# A minibinder for a Pseudomonas CesT family protein

The binder covers a surface made of a helix, its flanking loops and the face of a neighboring β-sheet. The target is a Pseudomonas protein of the Tir chaperone (CesT) family.

Target sequence: MSQPQQEFVNLITQIMERLGIQSFDTQATSYRFSFANEPAIFLCYRGEGWAELVTGADRLTDDPRRKTALALLELQGQQPNPAFCLAADKESGAIRVFHRFRFAQYRALDILDTLKALRVFAGQVRAVIDQAVPPAGSATSDGSERFKLNPHLRLQNW

Starting binder, 70 residues: SEPKYQEYRNEVKLKDGTRYIVRTLFFEDKPPRAELYRISPDGKSERVPLNQPIDADEVEKFDFYKQPGN

All structures and outcomes here are computed predictions, with no measurements behind them. Each mutant is built on the template, the best design so far, and compared with it. Edits always refer to binder residues.

## 1. E2→D, E28→D, K66→F

Q: In the binder's loops, E28 rests on target R102, K66 grazes target A88, and E2 has no steady partner. What follows from shortening both acids and making position 66 aromatic?

A: The mutant scores far below the template and has no reliable pose. Aspartate may be too short to reach target R102, though any of the edits could be responsible.

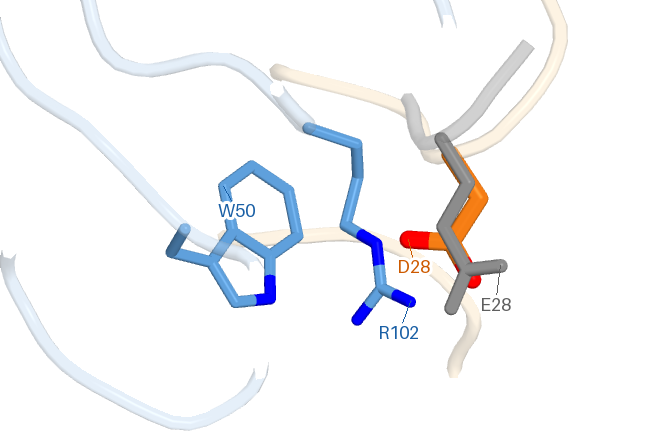
E28→D near target W50 and R102, with the old side chain gray, the new one orange and target residues blue. In every panel, a dashed line is a polar contact in that particular model; only those that persist from model to model count as bonds in the text.

## 2. N10→I, K30→Q, R47→Q

Q: N10, on the binder's first strand, hydrogen-bonds to target Q76 and the backbone of target L86. Binder K30 and R47 make no lasting contact. How do an isoleucine and two glutamines fare?

A: Computed binding goes down sharply, and the binder cannot be placed with confidence. Isoleucine's side chain cannot hydrogen-bond, so it may leave polar target groups unsatisfied.

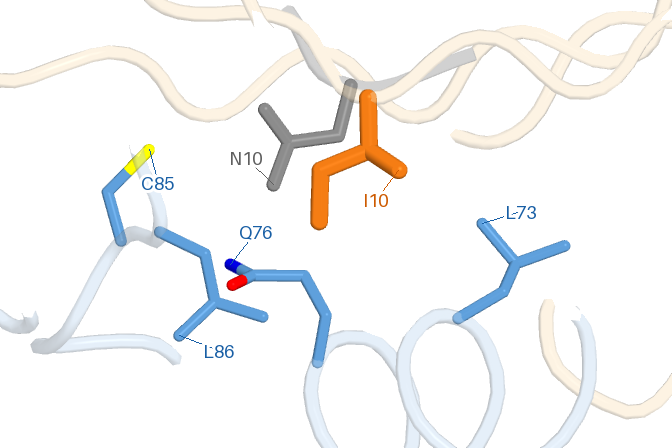
N10→I beside target Q76 and L86.

## 3. V22→F, Y65→I, P68→F

Q: V22, on the binder's second strand, lies against target L73 and Q76. In the binder's tail, Y65 brushes target A88 and P68 has no steady partner. What do these hydrophobic replacements do?

A: They are predicted to be beneficial, and this mutant becomes the template. In a shifted pose, F22 covers target Q76 and G77, I65 meets target K90, and F68 makes no steady contact. Glycine's lack of a side chain may leave room for the F22 ring, but that edit is not tested alone.

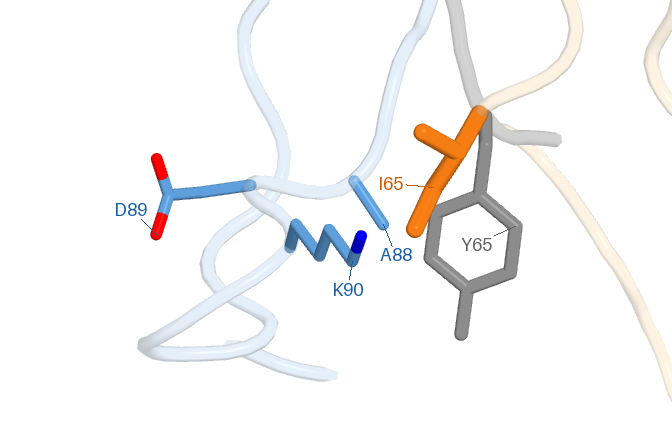
Y65→I near target A88, D89 and K90.

## 4. Y8→F, F22→R, E58→D

Q: Y8, on the binder's first strand, touches target F98. F22 covers target Q76 and G77, and loop residue E58 skims target R65. What if they lose a hydroxyl, gain a charge and shorten, respectively?

A: This scores below the template. F8 spreads over target C85, L86, A87 and F98, while R22 hydrogen-bonds to target Q76 and the P82 backbone. However, the pose moves, separating binder V12 from target A69 and binder I54 from target E74. Those losses along the helix may outweigh the gains.

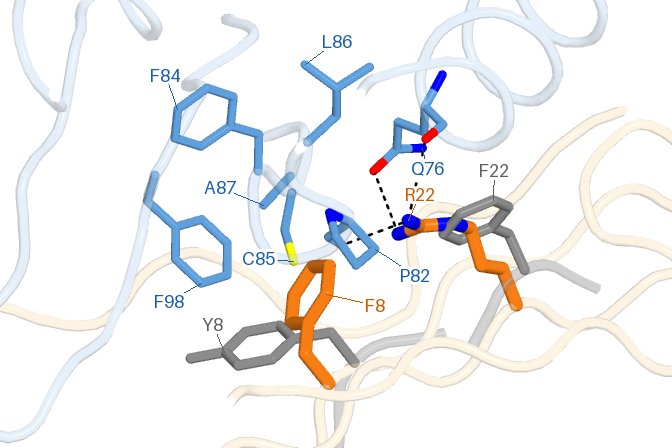
F22→R and Y8→F with target Q76, P82, L86 and F98.

## 5. L14→Y, Y20→R, F26→I

Q: On the binder's second strand, F26 sits against target W50, A83, C85 and R100, and Y20 grazes target L70 and L73. Binder L14 has no steady contact. How does moving the aromatic groups around turn out?

A: The combination is computed to be unfavorable. I26 keeps only target W50, R20 makes little contact and Y14 nothing steady. As the pose shifts, binder V12 leaves the target helix. Isoleucine probably cannot span the patch that the F26 ring covers.

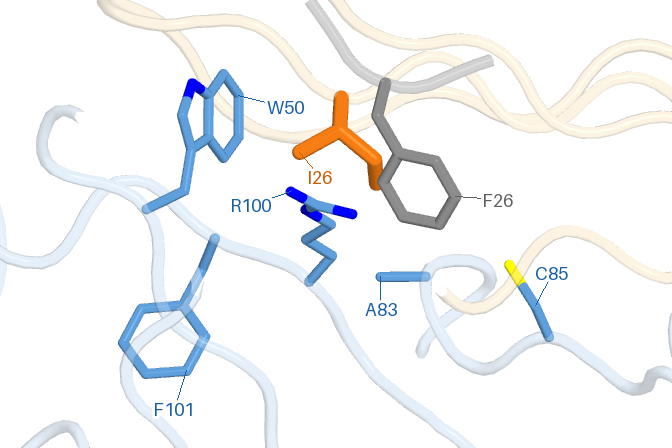
F26→I among target W50, A83, C85 and R100.

## 6. I54→L, V59→I, I65→P

Q: In the binder's loops, I54 contacts target L70 and E74, V59 lightly touches target P64, R66, K67 and L70, and I65 leans on target K90. What comes of two conservative edits and a proline?

A: Computed binding goes up, and all three edits enter the template. L54 lies across target L70, L73 and E74, I59 settles on target R66 and K67, and P65 has no steady partner. Binder Y8 also gains a hydrogen bond to the target L86 backbone. A closer aliphatic fit along the helix is a plausible cause.

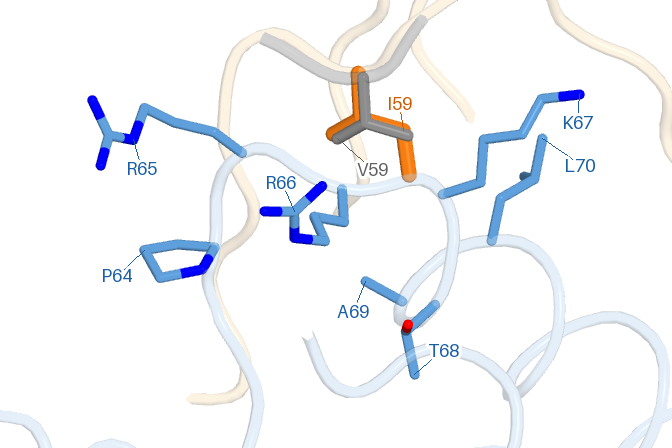
V59→I beside target R66, K67 and L70.

## 7. N10→G, F62→Y, F64→R

Q: N10 touches target L73 and bonds to the target L86 backbone. F62, on the fifth strand, meets target P64 and A69. Loop residue F64 nestles among target A69, L73, L86, A87 and A88. What happens with glycine and two more polar side chains?

A: The edits are predicted to be strongly deleterious, leaving no dependable pose. Arginine would bring charge into a nonpolar pocket, and glycine removes a hydrogen-bonding amide; either could be costly.

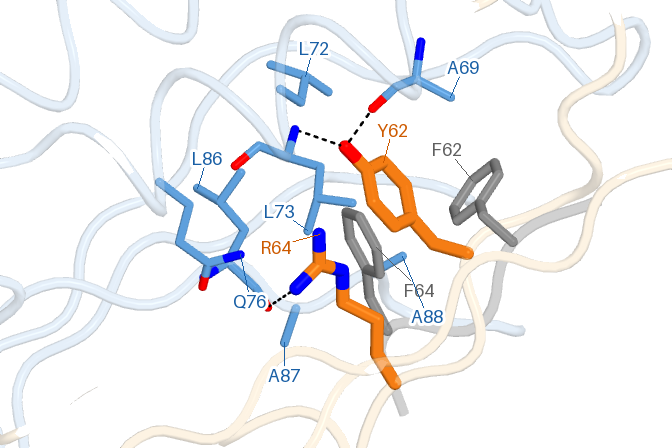
F64→R and F62→Y near target A69, L73, L86 and A88.

## 8. L14→W, P32→R, F62→W

Q: L14, on the first strand, just reaches target L70, loop residue P32 rests on target A83, and F62 contacts target P64 and A69. What does extra bulk at each site do?

A: Computed binding falls steeply, and no trustworthy complex emerges. The tryptophans may crowd the helix, or losing proline may loosen the binder's turn.

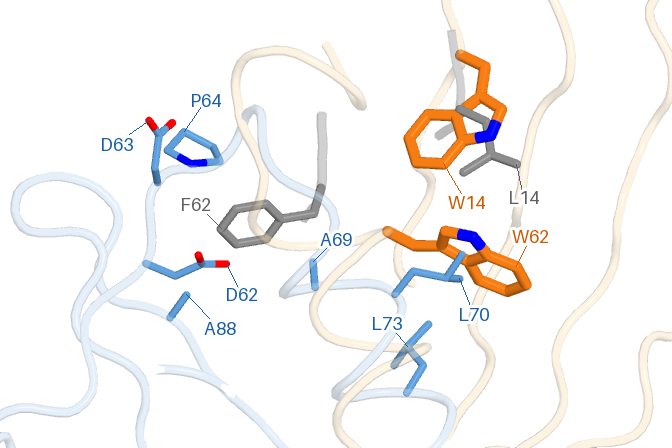
F62→W and L14→W, overlaid on the template pose, near target P64, A69 and L70.

## 9. Y20→F, A56→V, K61→R

Q: Y20 lies on target L70, the backbone of loop residue A56 hydrogen-bonds to target K67, and binder K61 has no steady partner. How do close chemical relatives perform?

A: They score far below the template. F20 keeps target L70, V56 now touches L70 in place of the K67 bond, and binder L54 loses target L73 while gaining a backbone bond to target E74. Branched valine may displace the loop, but these modest changes do not explain so large a drop.

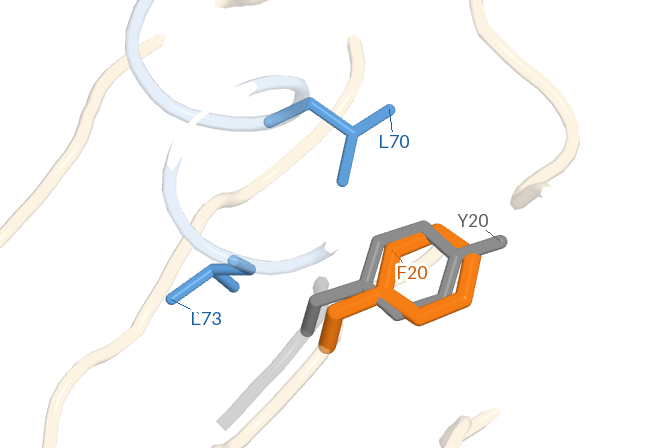
Y20→F beside target L70 and L73.

## 10. F27→V, P32→V, I59→Y

Q: F27, on the second strand, skims target W50 and R102, P32 touches target A83, and I59 lies against target R66 and K67. What is the effect of two valines and a tyrosine?

A: It is computed to be highly unfavorable, with the binder's placement uncertain. Tyrosine may be too large for the start of the helix, or the valines may disturb the binder's hairpin.

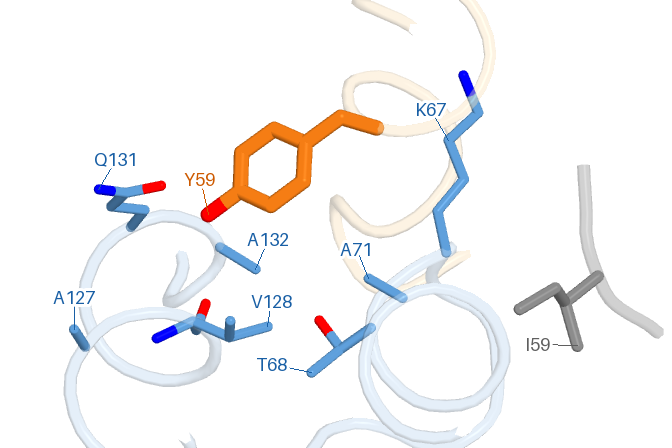
I59→Y, overlaid on the template pose, near target K67, T68 and A71.

## 11. F22→E, L54→T, F64→Y

Q: F22 covers target L73, Q76 and G77, L54 contacts target L70, L73 and E74, and F64 fills the pocket beside target L86. What if all three become more polar?

A: Predicted binding drops far, and no convincing pose remains. All three original residues touch target L73, so the edits probably weaken a shared hydrophobic cluster.

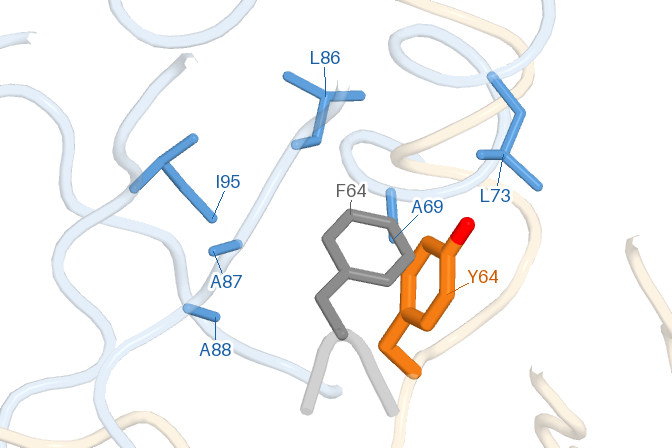
F64→Y, overlaid on the template pose, among target L73, L86 and I95.

## 12. F22→W, D57→E, F64→E

Q: F22 lies on the target helix, loop residue D57 grazes target K67, and F64 occupies its pocket. How do a larger ring and two glutamates compare?

A: The mutant scores far below the template, without a reliable pose. Burying a carboxylate at position 64 is a likely penalty, and the tryptophan cannot be judged separately.

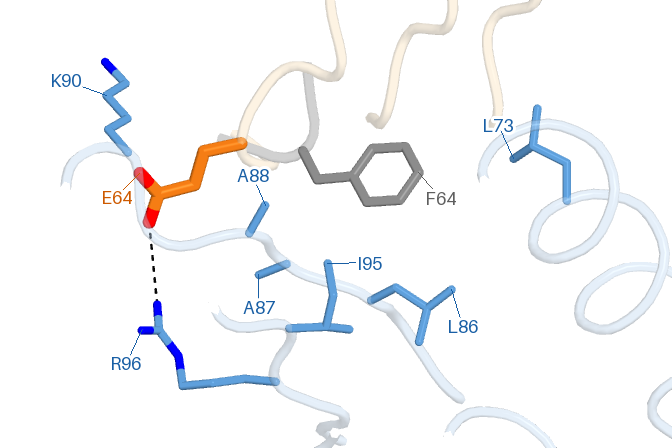
F64→E near target L73, L86, A88 and K90.

## 13. Q6→W, F26→Y, Q52→R

Q: Q6, on the first strand, touches target W50 and hydrogen-bonds to target R100. F26 shares both partners and meets target C85, while loop residue Q52 brushes target E74. What does enlarging all three do?

A: A strongly deleterious effect is predicted, and the pose is unresolved. Tryptophan removes the amide that bonds to target R100 and may compete with Y26 for space.

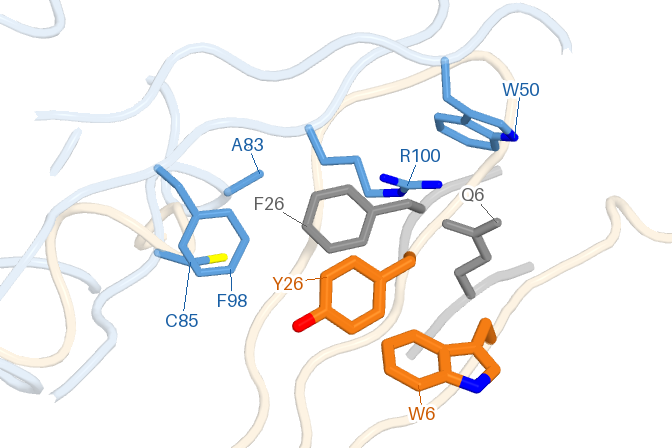
F26→Y and Q6→W, overlaid on the template pose, near target W50, C85 and R100.

## 14. Y8→Q, F22→V, F26→Y

Q: Y8 lies across target C85, L86 and F98, bonding to the L86 backbone. F22 covers target L73, Q76 and G77, and F26 meets target W50, C85 and R100. What follows from removing two rings and adding a hydroxyl to the third?

A: Computed binding goes down. Q8 retains only target F98, V22 loses target G77, and Y26 loses target C85. New hydrogen bonds elsewhere apparently do not repay the reduced packing.

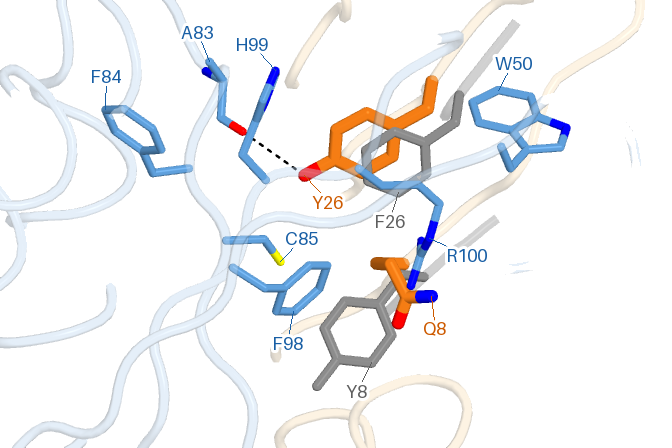
F26→Y and Y8→Q with target W50, C85, F98 and R100.

## 15. Y8→M, D55→M, F64→Q

Q: Y8 rests on the target sheet, loop residue D55 skims target L70, and F64 sits between the target's helix and sheet. How do flexible, uncharged replacements fare?

A: They are computed to be very unfavorable, with no clear bound arrangement. Losing two well-packed rings and the tyrosine hydroxyl is the likeliest explanation.

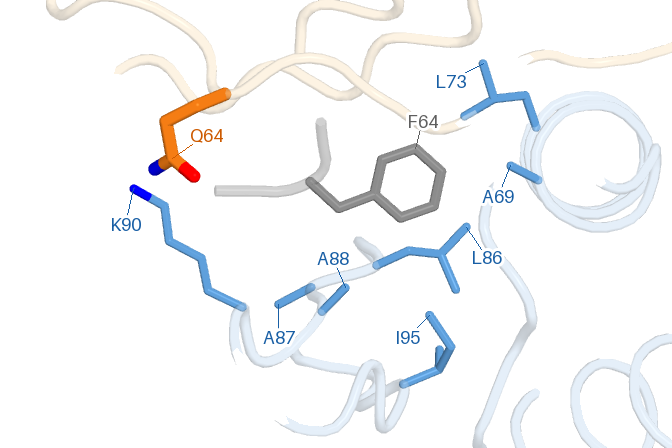
F64→Q, overlaid on the template pose, among target A69, L73, L86 and A88.

## 16. F22→R, F62→V, F64→Y

Q: F22 contacts target L73, Q76 and G77, F62 contacts target P64 and A69, and F64 links target A69 and L73 to the sheet. What happens when all three phenylalanines are replaced?

A: The result scores far below the template. R22 loses target G77 and V62 loses target P64. Y64 keeps the backbone bond to target A88 but trades target A69 and L73 for L60 and I95, and binder N10 loses its bond to target L86. The added hydroxyl may force the ring to sit differently.

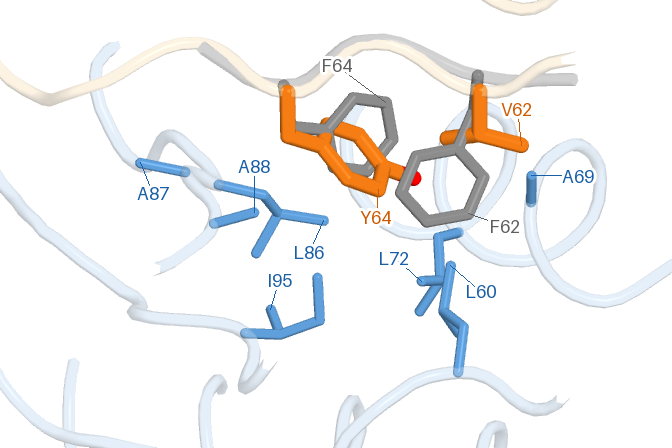
F64→Y and F62→V near target L60, A69, L86 and I95.

## 17. L54→I, I59→V, F68→P

Q: L54 contacts target L70, L73 and E74, and I59 contacts target R66 and K67. In this template, F68 lies on target V54, A87, R96 and F98. What does restoring their starting residues do?

A: Computed binding goes down markedly. I54 keeps only target L70, and V59 touches target R66 and L70. P68 meets target F98 and R100, with a backbone bond to the latter. Thinner coverage of both helix and sheet probably contributes.

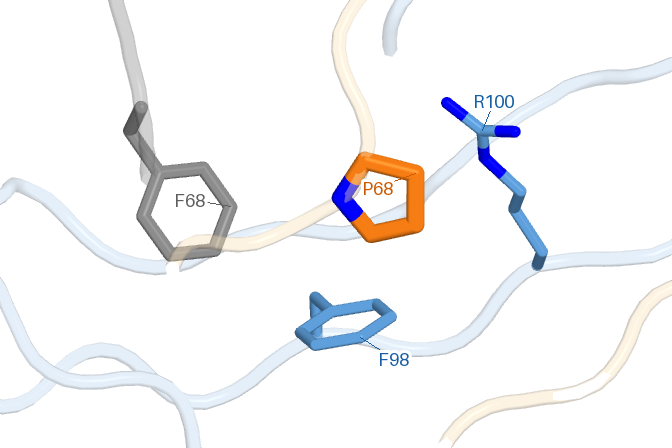
F68→P near target F98 and R100, with the template overlaid on the mutant's pose.

## The best design and what the target wants

Mutant 6 is best overall and scores far above the start, with a confidently predicted interface. It carries V22→F, I54→L, V59→I, Y65→P and P68→F.

Final sequence: SEPKYQEYRNEVKLKDGTRYIFRTLFFEDKPPRAELYRISPDGKSERVPLNQPLDADEIEKFDFPKQFGN

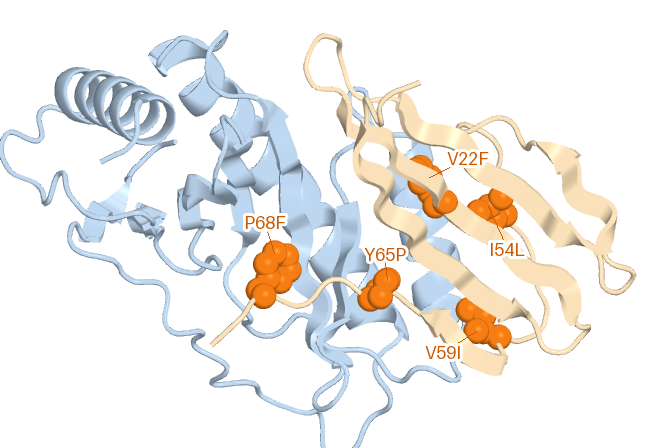
The final complex, with the target pale blue, the binder pale orange and side chains that differ from the start as orange spheres.

The predictions favor hydrophobic coverage of both helix and sheet, although grouped edits make each position's role an inference. Along the target helix, they favor binder F22 over target G77 and aliphatic side chains at binder L54 and I59, with binder F62 alongside. Binder F64 fills the pocket between helix and sheet, while binder Y8, F26 and F68 lay rings across the sheet. The amides of binder Q6 and N10 supply hydrogen bonds to target R100 and the target L86 backbone.

The predictions disfavor combinations that put charged or polar groups at binder position 64, even tyrosine, or charge at 22. The same holds for removing the rings at 8, 26 or 68, replacing the amides at 6 or 10, and adding bulk at 56, 59 or 62. Extra hydrogen bonds are not expected to make up for lost packing.